The binder covers a mostly helical face of its target, built from two parts of the chain: a stretch near the beginning and another around the middle. Apolar side chains form a strip across this face, and charged ones, many of them acidic, surround it.

The target is an HTH araC/xylS-type domain-containing protein from Paenibacillus, and the sequence shown may be one domain of it. Proteins of this family typically regulate transcription by binding DNA. The binder is a nanobody, a single antibody domain that makes contact mainly through three loops, CDR1 to CDR3.

Target sequence: MERQYRYFERIIAYMEGNYMKDLSLEQLCAEVSLSTTYVNHILKSCTHRTFIHVLNEIRIKKACEYLEDDRLKVREIAEKTGFRSSKYFIKIFKDMQGVTPGQYKR

Starting nanobody: QVQLQESGGGLVQAGGSLRLSCAASGTTSSINTMGWYRQAPGKERELVAGIFGKSYILYADSVKSRFTISRDNAKNTVYLQMNSLKPEDTAVYYCAALDSSENYLLYWGQGTQVTVSS

Modelled complex:
């Protein structure tokens, strides 16, 4: 129990520091010195979610913070939060927030 | 090096609300993860809600939508708002903090009793 949460903290801390990059599960595993099997086990046990889902949750939370700045365009926010395209960003944002980034901004 | 002080527990009727607070003091600069665990008689201690890292929040399935965890970073204080309380929520509630600078040491508070009567 206690060891599982220590590993989970390391995983989340790394993802929160690197969400804006093209971050892969392989890179995360190398950094925390754990196998992909074990990292997936930790994420499933703690969150019931996949690596990509957790990464997108972190990215969308940061996007909501950026949307408070009226000077940033949706495309710029997608880039700043690590999404490869604005189209994908808008889809994931709507899936998680219930509204588009444009609607959220207003 | 870190002390945790819980408050806000007590006796409440089913359907009622309580708000727990946990203030961290001491050498807190490396405390990022804080949360709430509970232990009912004869059961193992379980995670209720936690803020992991800067802002990643987990809830136990049994409390989802009824409980809300929040943090005031300026006060090093974490809160647990407990709404729609059920007799099954009766337990000792413990604050926990993870210190990443000291090999990820886990600190525990003394616990606060929450009792929900029917």
């Amino acid at each position: 129990m206690e060891r599982q949460y220590r590993y989970f903290e390391r995983i989340i801390a790394y993802m929160e520091g690197n969400y804006m990059k093209d971050l892969s599960l392989e890179q995360l595993c190398a950094e925390v010195s754990l196998s992909t099997t074990y990292v997936n086990h930790i994420l499933k046990s703690c969150t019931h979610r996949t690596f990509i889902h957790v990464l997108n949750e972190i990215r969308i939370k940061k996007a909501c913070e950026y949307l408070e700045d009226d000077r940033l365009k949706v495309r710029e926010i997608a880039e700043k939060t690590g999404f490869r395209s604005s189209k994908y960003f808008i889809k994931i944002f709507k899936d998680m927030q219930g509204v588009t980034p444009g609607q959220y901004k207003r | 090096q870190v002390q945790l002080q819980e408050s806000g527990g007590g006796l409440v009727q089913a359907g009622g609300s309580l708000r727990l607070s946990c203030a961290a003091s001491g050498t807190t600069s490396s405390i990022n993860t804080m949360g709430w665990y509970r232990q009912a008689p004869g059961k193992e201690r379980e995670l209720v809600a936690g803020i992991f890292g800067k802002s990643y929040i987990l809830y136990a399935d049994s409390v989802k939508s009824r409980f809300t965890i929040s943090r005031d970073n300026a006060k090093n204080t974490v809160y647990l708002q407990m709404n729609s309380l059920k007799p099954e929520d009766t337990a000792v509630y413990y604050c926990a903090a993870l210190d990443s600078s000291e090999n990820y040491l886990l600190y525990w508070g003394q616990g606060t009793q929450v009792t929900v009567s029917s």

Residues are numbered sequentially along each chain as shown, not by an antibody scheme. Structures and outcomes alike are computed from models of the interface; nothing here has been measured, and whether any of these designs binds in reality is unknown.

In the starting model, CDR2 lies over the apolar strip. Binder F52 packs on target Y5 and F8, Y56 reaches F8, I12, T47, V54, E57 and I58, and L58 covers F8, C46 and T47. CDR1 and CDR3 work the charged side: T33 hydrogen-bonds to target E9, while L98, Y104 and L106 lie against E2, R6, E9 and R10. This design is the first incumbent, the running best against which each mutant is compared.

## Mutant 1: Y56R and L58N

Both edits fall in CDR2. Y56 packs among target F8, I12, T47, V54 and I58 and hydrogen-bonds to E57; L58 packs on F8, C46 and T47. The edits bring a long positive charge and a small polar amide.

The annotation reads: Y56R with L58N, probably a much worse binder by prediction. The incumbent stays. The model gives no trustworthy placement for either new side chain, so no new contacts can be read. A likely reason is that two polar groups replace side chains suited to an apolar strip, though the pair cannot say which edit matters more.

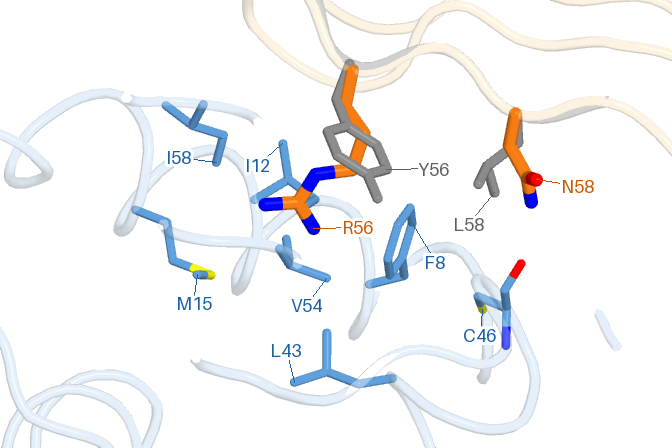
Y56R and L58N laid onto the earlier design's pose: old side chains gray, new ones orange, and target residues, including F8, I12, C46 and V54, blue. Only one of the repeated predictions is pictured each time, with dashes for its possible hydrogen bonds; the text counts only contacts that most of the models share.

## Mutant 2: Y56R

Here the arginine edit stands alone, with L58 kept. Y56 is the residue with the widest reach in the interface, combining its packing on the apolar strip with a hydrogen bond to target E57.

Following Y56R, the modelled binder–target complex shows strongly impaired binding, and the incumbent is unchanged. This edit is enough by itself for a large predicted loss. Again the pose is too uncertain to show new contacts. Arginine could in principle attract the acidic E57, but it has no aromatic ring to lay against F8 and I12, which probably costs more.

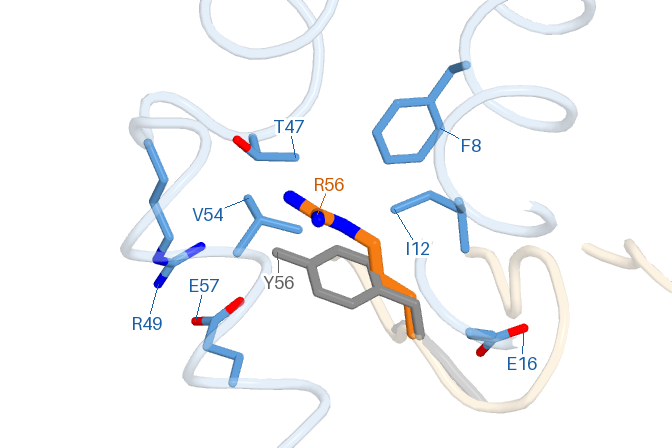
Y56R laid onto the earlier design's pose, near target F8, I12, E16, T47, V54 and E57.

## Mutant 3: Y56R and L106Y

The same CDR2 arginine now comes with an edit in CDR3. L106 packs on target E2, at the other side of the interface, and tyrosine there is larger, aromatic and able to hydrogen-bond.

Basically, Y56R with L106Y pushes predicted binding sharply downward, so the incumbent stands. Neither new side chain is placed with confidence. Y56R alone already gives a large predicted loss, which probably dominates here; what L106Y does by itself remains open.

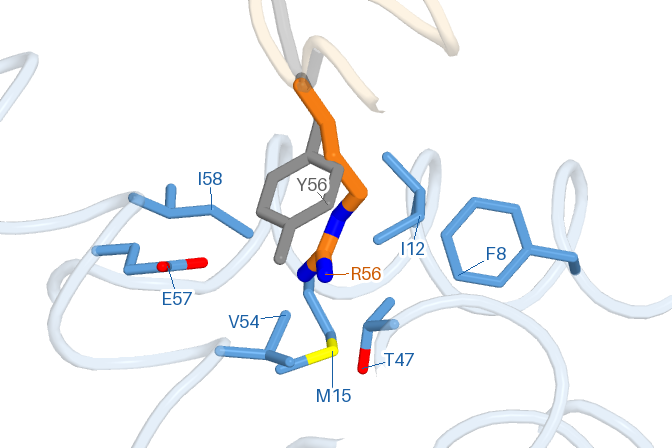
Y56R laid onto the earlier design's pose, among target F8, I12, T47, V54, E57 and I58.

## Mutant 4: L98I and L106M

Both edits sit in CDR3 and swap one apolar side chain for another. L98 packs on target R6 and E9, and L106 packs on E2.

The annotation reads: L98I with L106M, probably a better binder by prediction. Both edits are carried forward into the new incumbent. I98 keeps E9 but gives up R6, while M106 holds E2 and adds R6. Elsewhere, binder R45 now packs on target M1, F52 reaches E9, and the backbone of N103 hydrogen-bonds to R6. Methionine's longer, flexible chain may explain the added reach to R6, but the gain belongs to the pair.

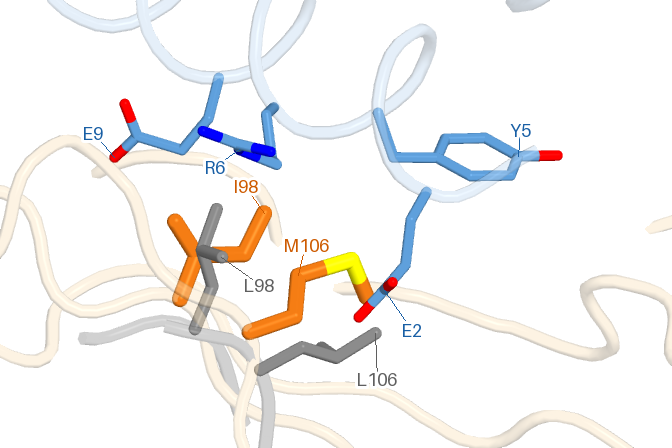
L98I and L106M beside target E2, Y5, R6 and E9.

## Mutant 5: Y56M

Position 56 changes again, this time to methionine, which is apolar and flexible but has neither ring nor hydroxyl. In the incumbent, Y56 still packs along the apolar strip and hydrogen-bonds to target E57.

Following Y56M, the complex shows strongly impaired binding in the prediction, and the incumbent is retained. M56 touches only F8 and I12. Backbone hydrogen bonds are lost elsewhere too: S55 to target E16, and N103 and Y104 to R6. Being apolar is apparently not sufficient here; the missing aromatic ring and hydrogen bond are the likely cost.

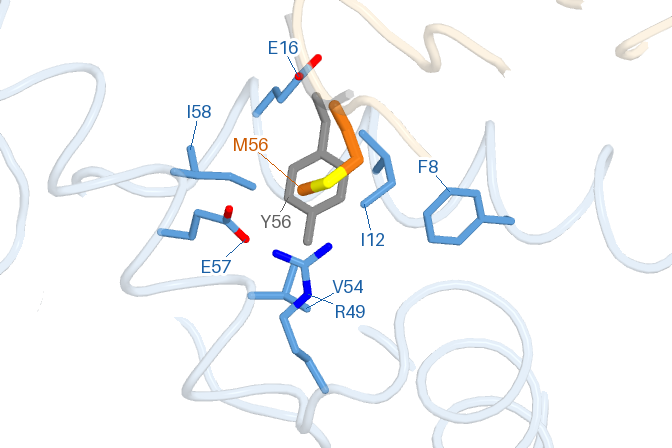
Y56M near target F8, I12, E16, V54, E57 and I58.

## Mutant 6: L58F and I98V

L58, in CDR2, packs on target F8, C46 and T47. I98, in CDR3, packs on E9. One edit enlarges an apolar side chain into an aromatic ring; the other trims one by a single carbon.

Basically, L58F with I98V pushes modelled binding far downward, and neither edit is kept. No dependable contacts can be read for F58 or V98. The bulkier phenylalanine may fit poorly where leucine sits, but the two edits are not separated.

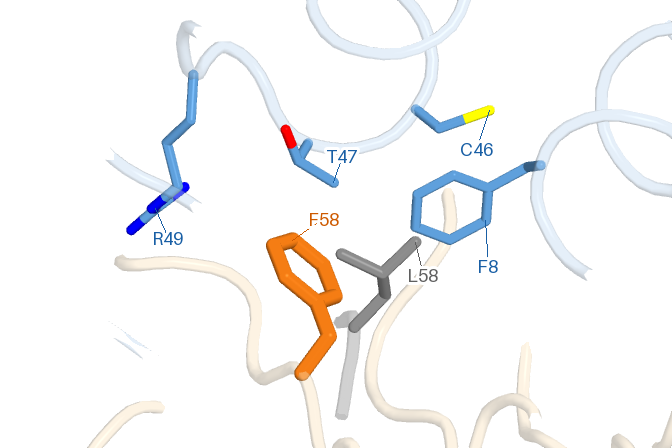
L58F beside target F8, C46, T47 and R49.

## Mutant 7: S100A and S101A

These neighbours lie in CDR3, and neither serine has a steady contact with the target. Both edits remove a hydroxyl and leave a small methyl side chain.

The annotation reads: S100A with S101A, probably a better binder by prediction. Both alanines join the incumbent. They have no steady target contact either, so the contacts do not explain the improvement, nor do they show which alanine contributes.

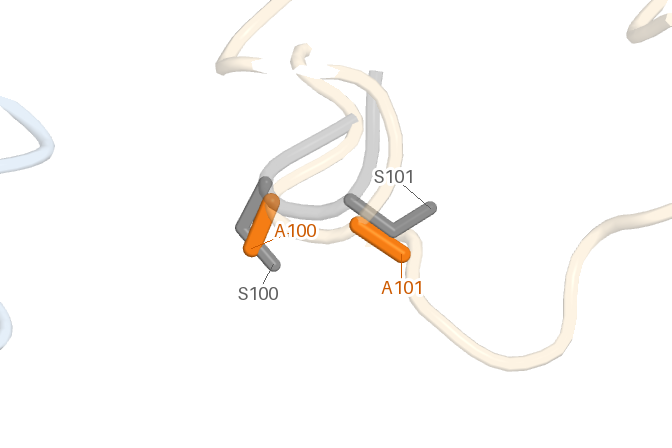
S100A and S101A in CDR3, with no target residue close enough to be drawn.

## Mutant 8: L58H

Position 58 is edited alone. The leucine packs on target F8, C46 and T47; histidine puts a more polar ring in its place.

Following L58H, the predicted complex shows severely impaired binding, and the incumbent keeps its leucine. The placement of H58 is not reliable enough to list contacts. The likely reason is a mismatch between a polar ring and a site that leucine fills with a compact apolar group.

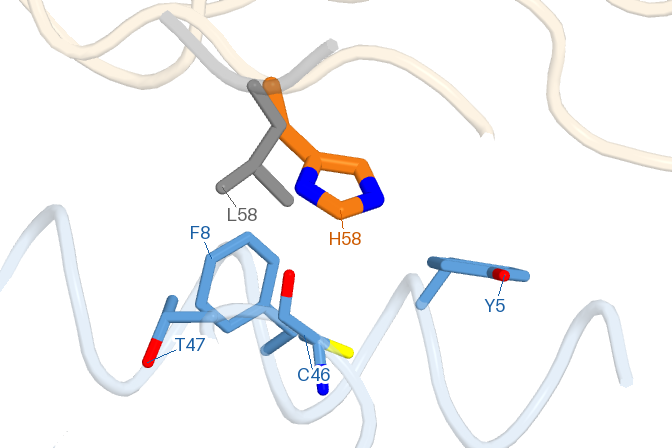
L58H near target Y5, F8, C46 and T47.

## Mutant 9: F52V and S55T

Both edits are in CDR2. F52 now packs on target Y5, F8, E9 and I12, while the backbone of S55 hydrogen-bonds to E16 and K61. Valine is much smaller than phenylalanine; threonine adds a methyl group to serine.

Basically, F52V with S55T pushes predicted binding steeply downward, and the incumbent holds. V52 still meets F8, E9 and I12 but loses Y5. T55 packs on K61 and keeps its backbone bond to E16, but not the one to K61. Binder Y37 and R45 leave target M1, and the backbone bond from G53 to E9 disappears. Valine's smaller size probably contributes, though the share due to S55T is unknown.

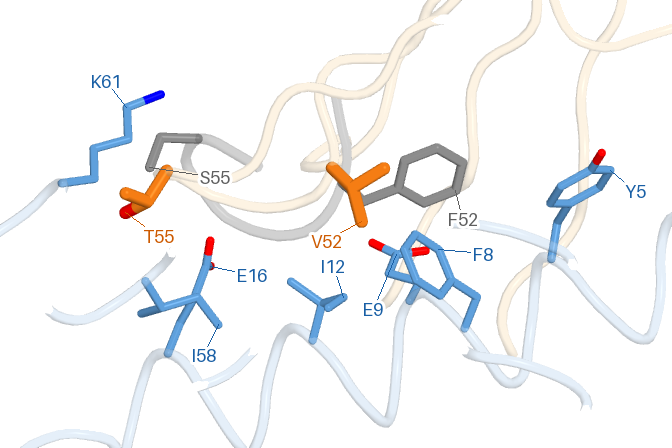
F52V and S55T against target Y5, F8, E9, I12, E16, I58 and K61.

## Mutant 10: F52L and Y56F

Two CDR2 aromatics change together. F52 covers target Y5, F8, E9 and I12 and loses its ring. Y56 keeps its ring but loses the hydroxyl, and with it the side chain's means of hydrogen-bonding to E57.

The annotation reads: F52L with Y56F, probably a much worse binder by prediction. The incumbent remains. Neither new residue has a confident placement. Loss of a ring at 52 and of a hydrogen bond at 56 are both plausible causes, and the pair does not rank them.

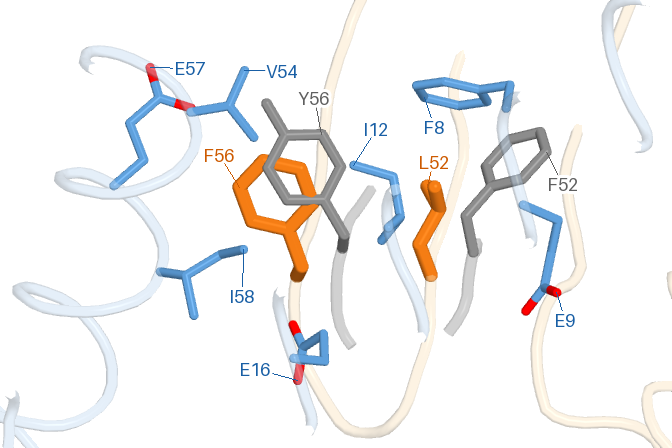
F52L and Y56F near target F8, E9, I12, E16, V54, E57 and I58.

## Mutant 11: Y56D and I98V

Y56 packs on the apolar strip and hydrogen-bonds to target E57, with a further backbone bond to E16. Aspartate is short and negatively charged. In CDR3, I98 packs on E9 and is trimmed to valine.

Following Y56D with I98V, the complex shows greatly impaired binding by prediction, so both edits are dropped. The model offers no firm contacts for either. A negative charge close to target E16 and E57 is probably unfavorable, and the aromatic ring is gone as well; the part played by I98V is unresolved.

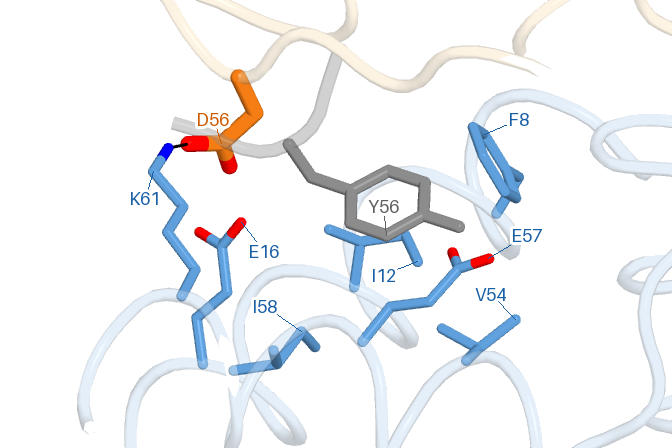
Y56D near target F8, I12, E16, V54, E57, I58 and K61.

## Mutant 12: F52N and G53S

F52 packs on target Y5, F8, E9 and I12. Next to it, the backbone of G53 hydrogen-bonds to E9. The edits put a polar amide at 52 and a small hydroxyl side chain at 53.

Basically, F52N with G53S pushes computed binding heavily downward, and the incumbent is untouched. Neither residue can be placed reliably. Asparagine is a poor substitute for an aromatic ring among apolar neighbours, which is the likelier reason, but G53S is not tested apart from it.

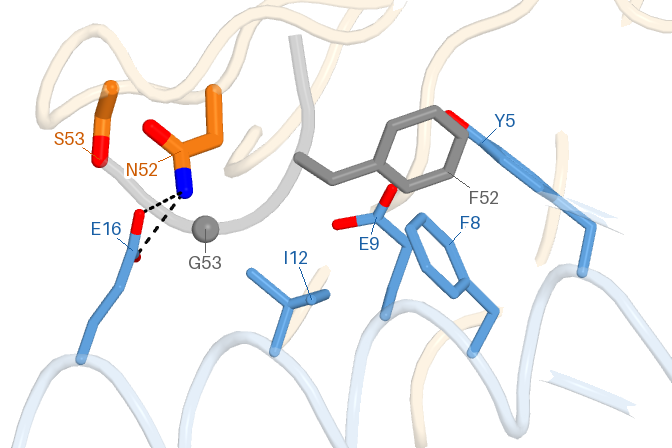
F52N and G53S beside target Y5, F8, E9, I12 and E16.

## Mutant 13: N103D and Y104N

These CDR3 neighbours both hydrogen-bond through their backbones to target R6. Y104 also packs on E9 and R10. Aspartate adds a negative charge, and asparagine replaces a large ring with a small amide.

The annotation reads: N103D with Y104N, probably a neutral change by prediction. The incumbent is kept. Both backbone bonds to R6 persist, and N104 trades its packing for a hydrogen bond to E9. Hydrogen bonds to E9 from T33 and from the G53 backbone are lost. The new bond may help to offset those losses.

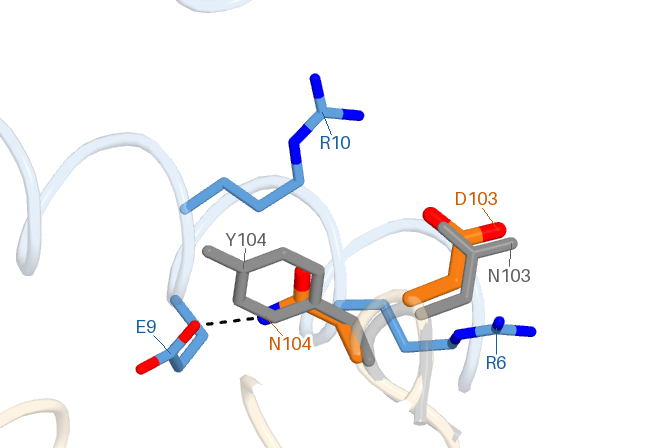
N103D and Y104N near target R6, E9 and R10.

## Mutant 14: L58F and M106F

Two apolar side chains become phenylalanine. L58 packs on target F8, C46 and T47 in CDR2; M106 packs on E2 and R6 in CDR3.

Following L58F with M106F, the modelled complex shows severely impaired binding, and the incumbent stays. F58 keeps C46 and T47 but loses F8, whereas F106 keeps E2 and R6 and adds Y5. Y104 packs on R6 and the S55 side chain hydrogen-bonds to E16, but Y37 loses M1, F52 loses E9, and the N103 backbone loses R6. The bulkier ring at 58 may be the main problem, though the pair leaves this uncertain.

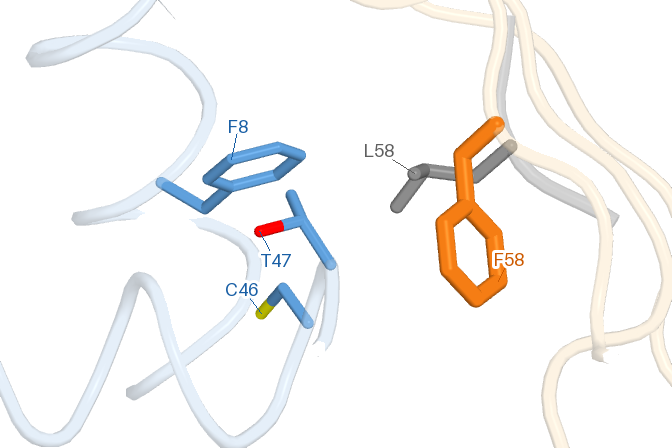
L58F beside target F8, C46 and T47.

## Mutant 15: K54H and N103D

K54 in CDR2 hydrogen-bonds through its backbone to target E16, and N103 in CDR3 does the same to R6. The edits alter the charge of both side chains.

Basically, K54H with N103D pushes predicted binding nowhere, and the incumbent is retained. Both backbone hydrogen bonds remain. That probably explains the neutral result, since neither side chain has a listed contact of its own.

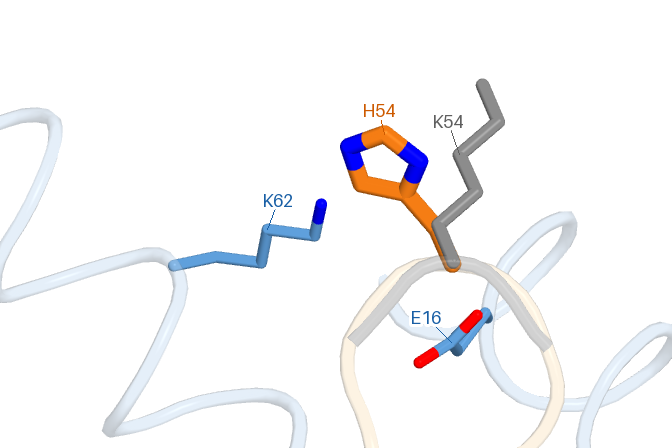
K54H near target E16 and K62.

## Mutant 16: L58I

Position 58 is again edited alone. Leucine packs on target F8, C46 and T47; isoleucine is just as large and apolar but branches differently.

The annotation reads: L58I, probably a neutral change by prediction. The incumbent keeps leucine. I58 holds F8 and C46 and gives up T47. Matching size and apolar character probably let it stand in for leucine.

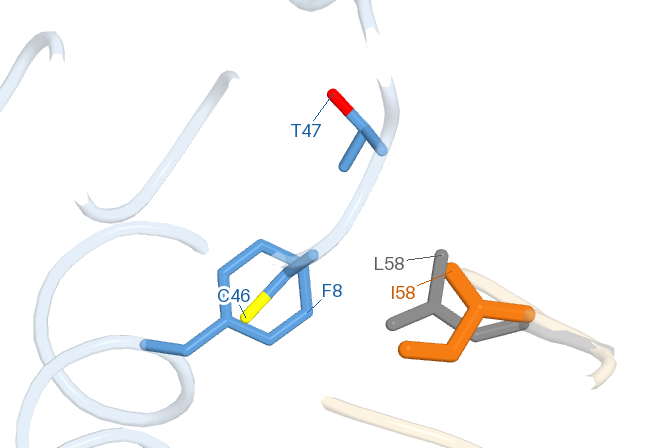
L58I against target F8, C46 and T47.

## Mutant 17: N32S and L58N

N32, in CDR1, sits at the edge of target E9 with only marginal contact. L58 packs on F8, C46 and T47. Serine is a smaller polar residue, and asparagine a polar one in an apolar place.

Following N32S with L58N, the complex shows sharply impaired binding by prediction; neither edit is adopted. S32 gains a hydrogen bond to E9, and the N58 side chain makes one to the backbone of C46. T33 no longer packs on E9. The likely cost is the loss of leucine's apolar packing, which the new polar bonds do not appear to repay.

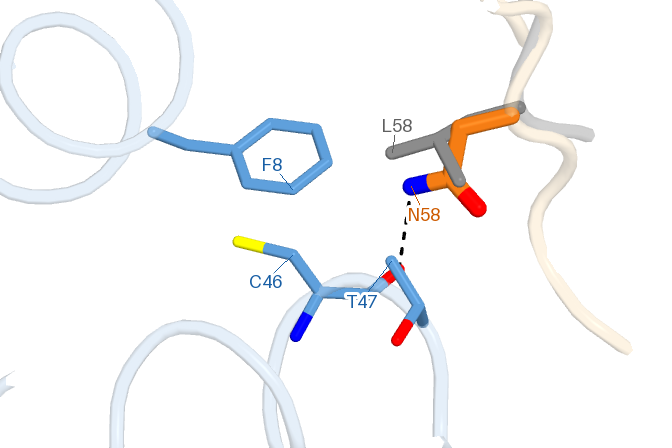
L58N beside target F8, C46 and T47.

## Mutant 18: T33S

T33, in CDR1, both hydrogen-bonds to target E9 and packs on it. Serine keeps the hydroxyl but lacks the methyl group.

Basically, T33S pushes predicted binding upward, and S33 enters the incumbent. S33 still packs on E9 but no longer hydrogen-bonds to it; N32 beside it now does. The smaller side chain may make room for N32, although one bond replacing another does not fully explain the gain.

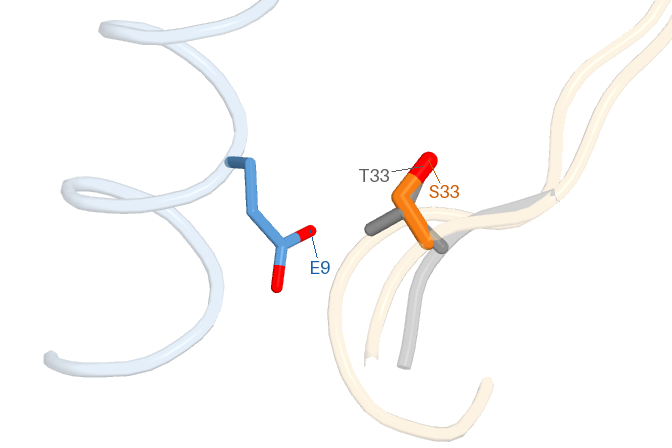
T33S beside target E9.

## Mutant 19: K54R and S55E

K54 hydrogen-bonds through its backbone to target E16. S55 makes backbone bonds to E16 and K61, a side-chain bond to E16, and packs on K61. Arginine preserves the positive charge, while glutamate introduces a negative one.

The annotation reads: K54R with S55E, probably a neutral change by prediction. The incumbent remains as it was. The backbone bonds survive, and E55 forms a salt bridge with K62 but lies close to the like-charged E16 and E65. R54 comes near K62, also of like charge. Attraction and repulsion probably offset each other.

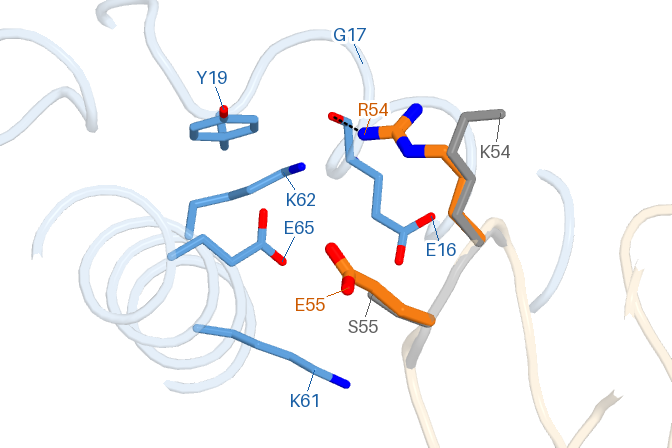
K54R and S55E near target E16, K61, K62 and E65.

## The final design

The overall best carries T33S, L98I, S100A, S101A and L106M, and is predicted to be a far better binder than the starting nanobody.

Final nanobody: QVQLQESGGGLVQAGGSLRLSCAASGTTSSINSMGWYRQAPGKERELVAGIFGKSYILYADSVKSRFTISRDNAKNTVYLQMNSLKPEDTAVYYCAAIDAAENYLMYWGQGTQVTVSS

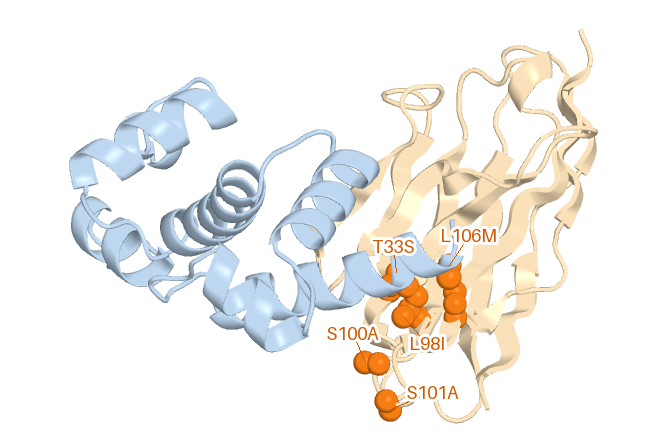
The whole final complex, with the target pale blue, the binder pale orange, and the side chains that differ from the start as orange spheres.

## What this target wants from a binder

The predictions favor an apolar, partly aromatic CDR2 over target F8, I12, C46, T47, V54 and I58. Position 56 asks for tyrosine: arginine and methionine each fail alone, and aspartate and phenylalanine fail in pairs. A ring plus a hydrogen bond to E57 is the best reading. Position 58 wants a compact, branched apolar side chain. Leucine and isoleucine serve about equally, histidine fails alone, and phenylalanine and asparagine fail in company. Position 52 appears to want phenylalanine, though its replacements were never tested singly.

Around this core, the acidic residues E9 and E16 and the basic R6 favor hydrogen bonds, many from the binder's backbone. Small polar residues at 32 and 33 suit E9, with serine preferred at 33. Positions 54, 55, 103 and 104 tolerate certain changes of side chain when the backbone bonds to E16 and R6 persist, but S55T appears in a failing pair. In CDR3, isoleucine at 98 and methionine at 106 are favored together, as are alanines at 100 and 101, for reasons the contacts do not show.

What to avoid is clearest in CDR2: polar or charged groups facing the apolar strip, and the loss of Y56. New charges at the rim offer no predicted gain in the pairs tried, even where one forms a salt bridge.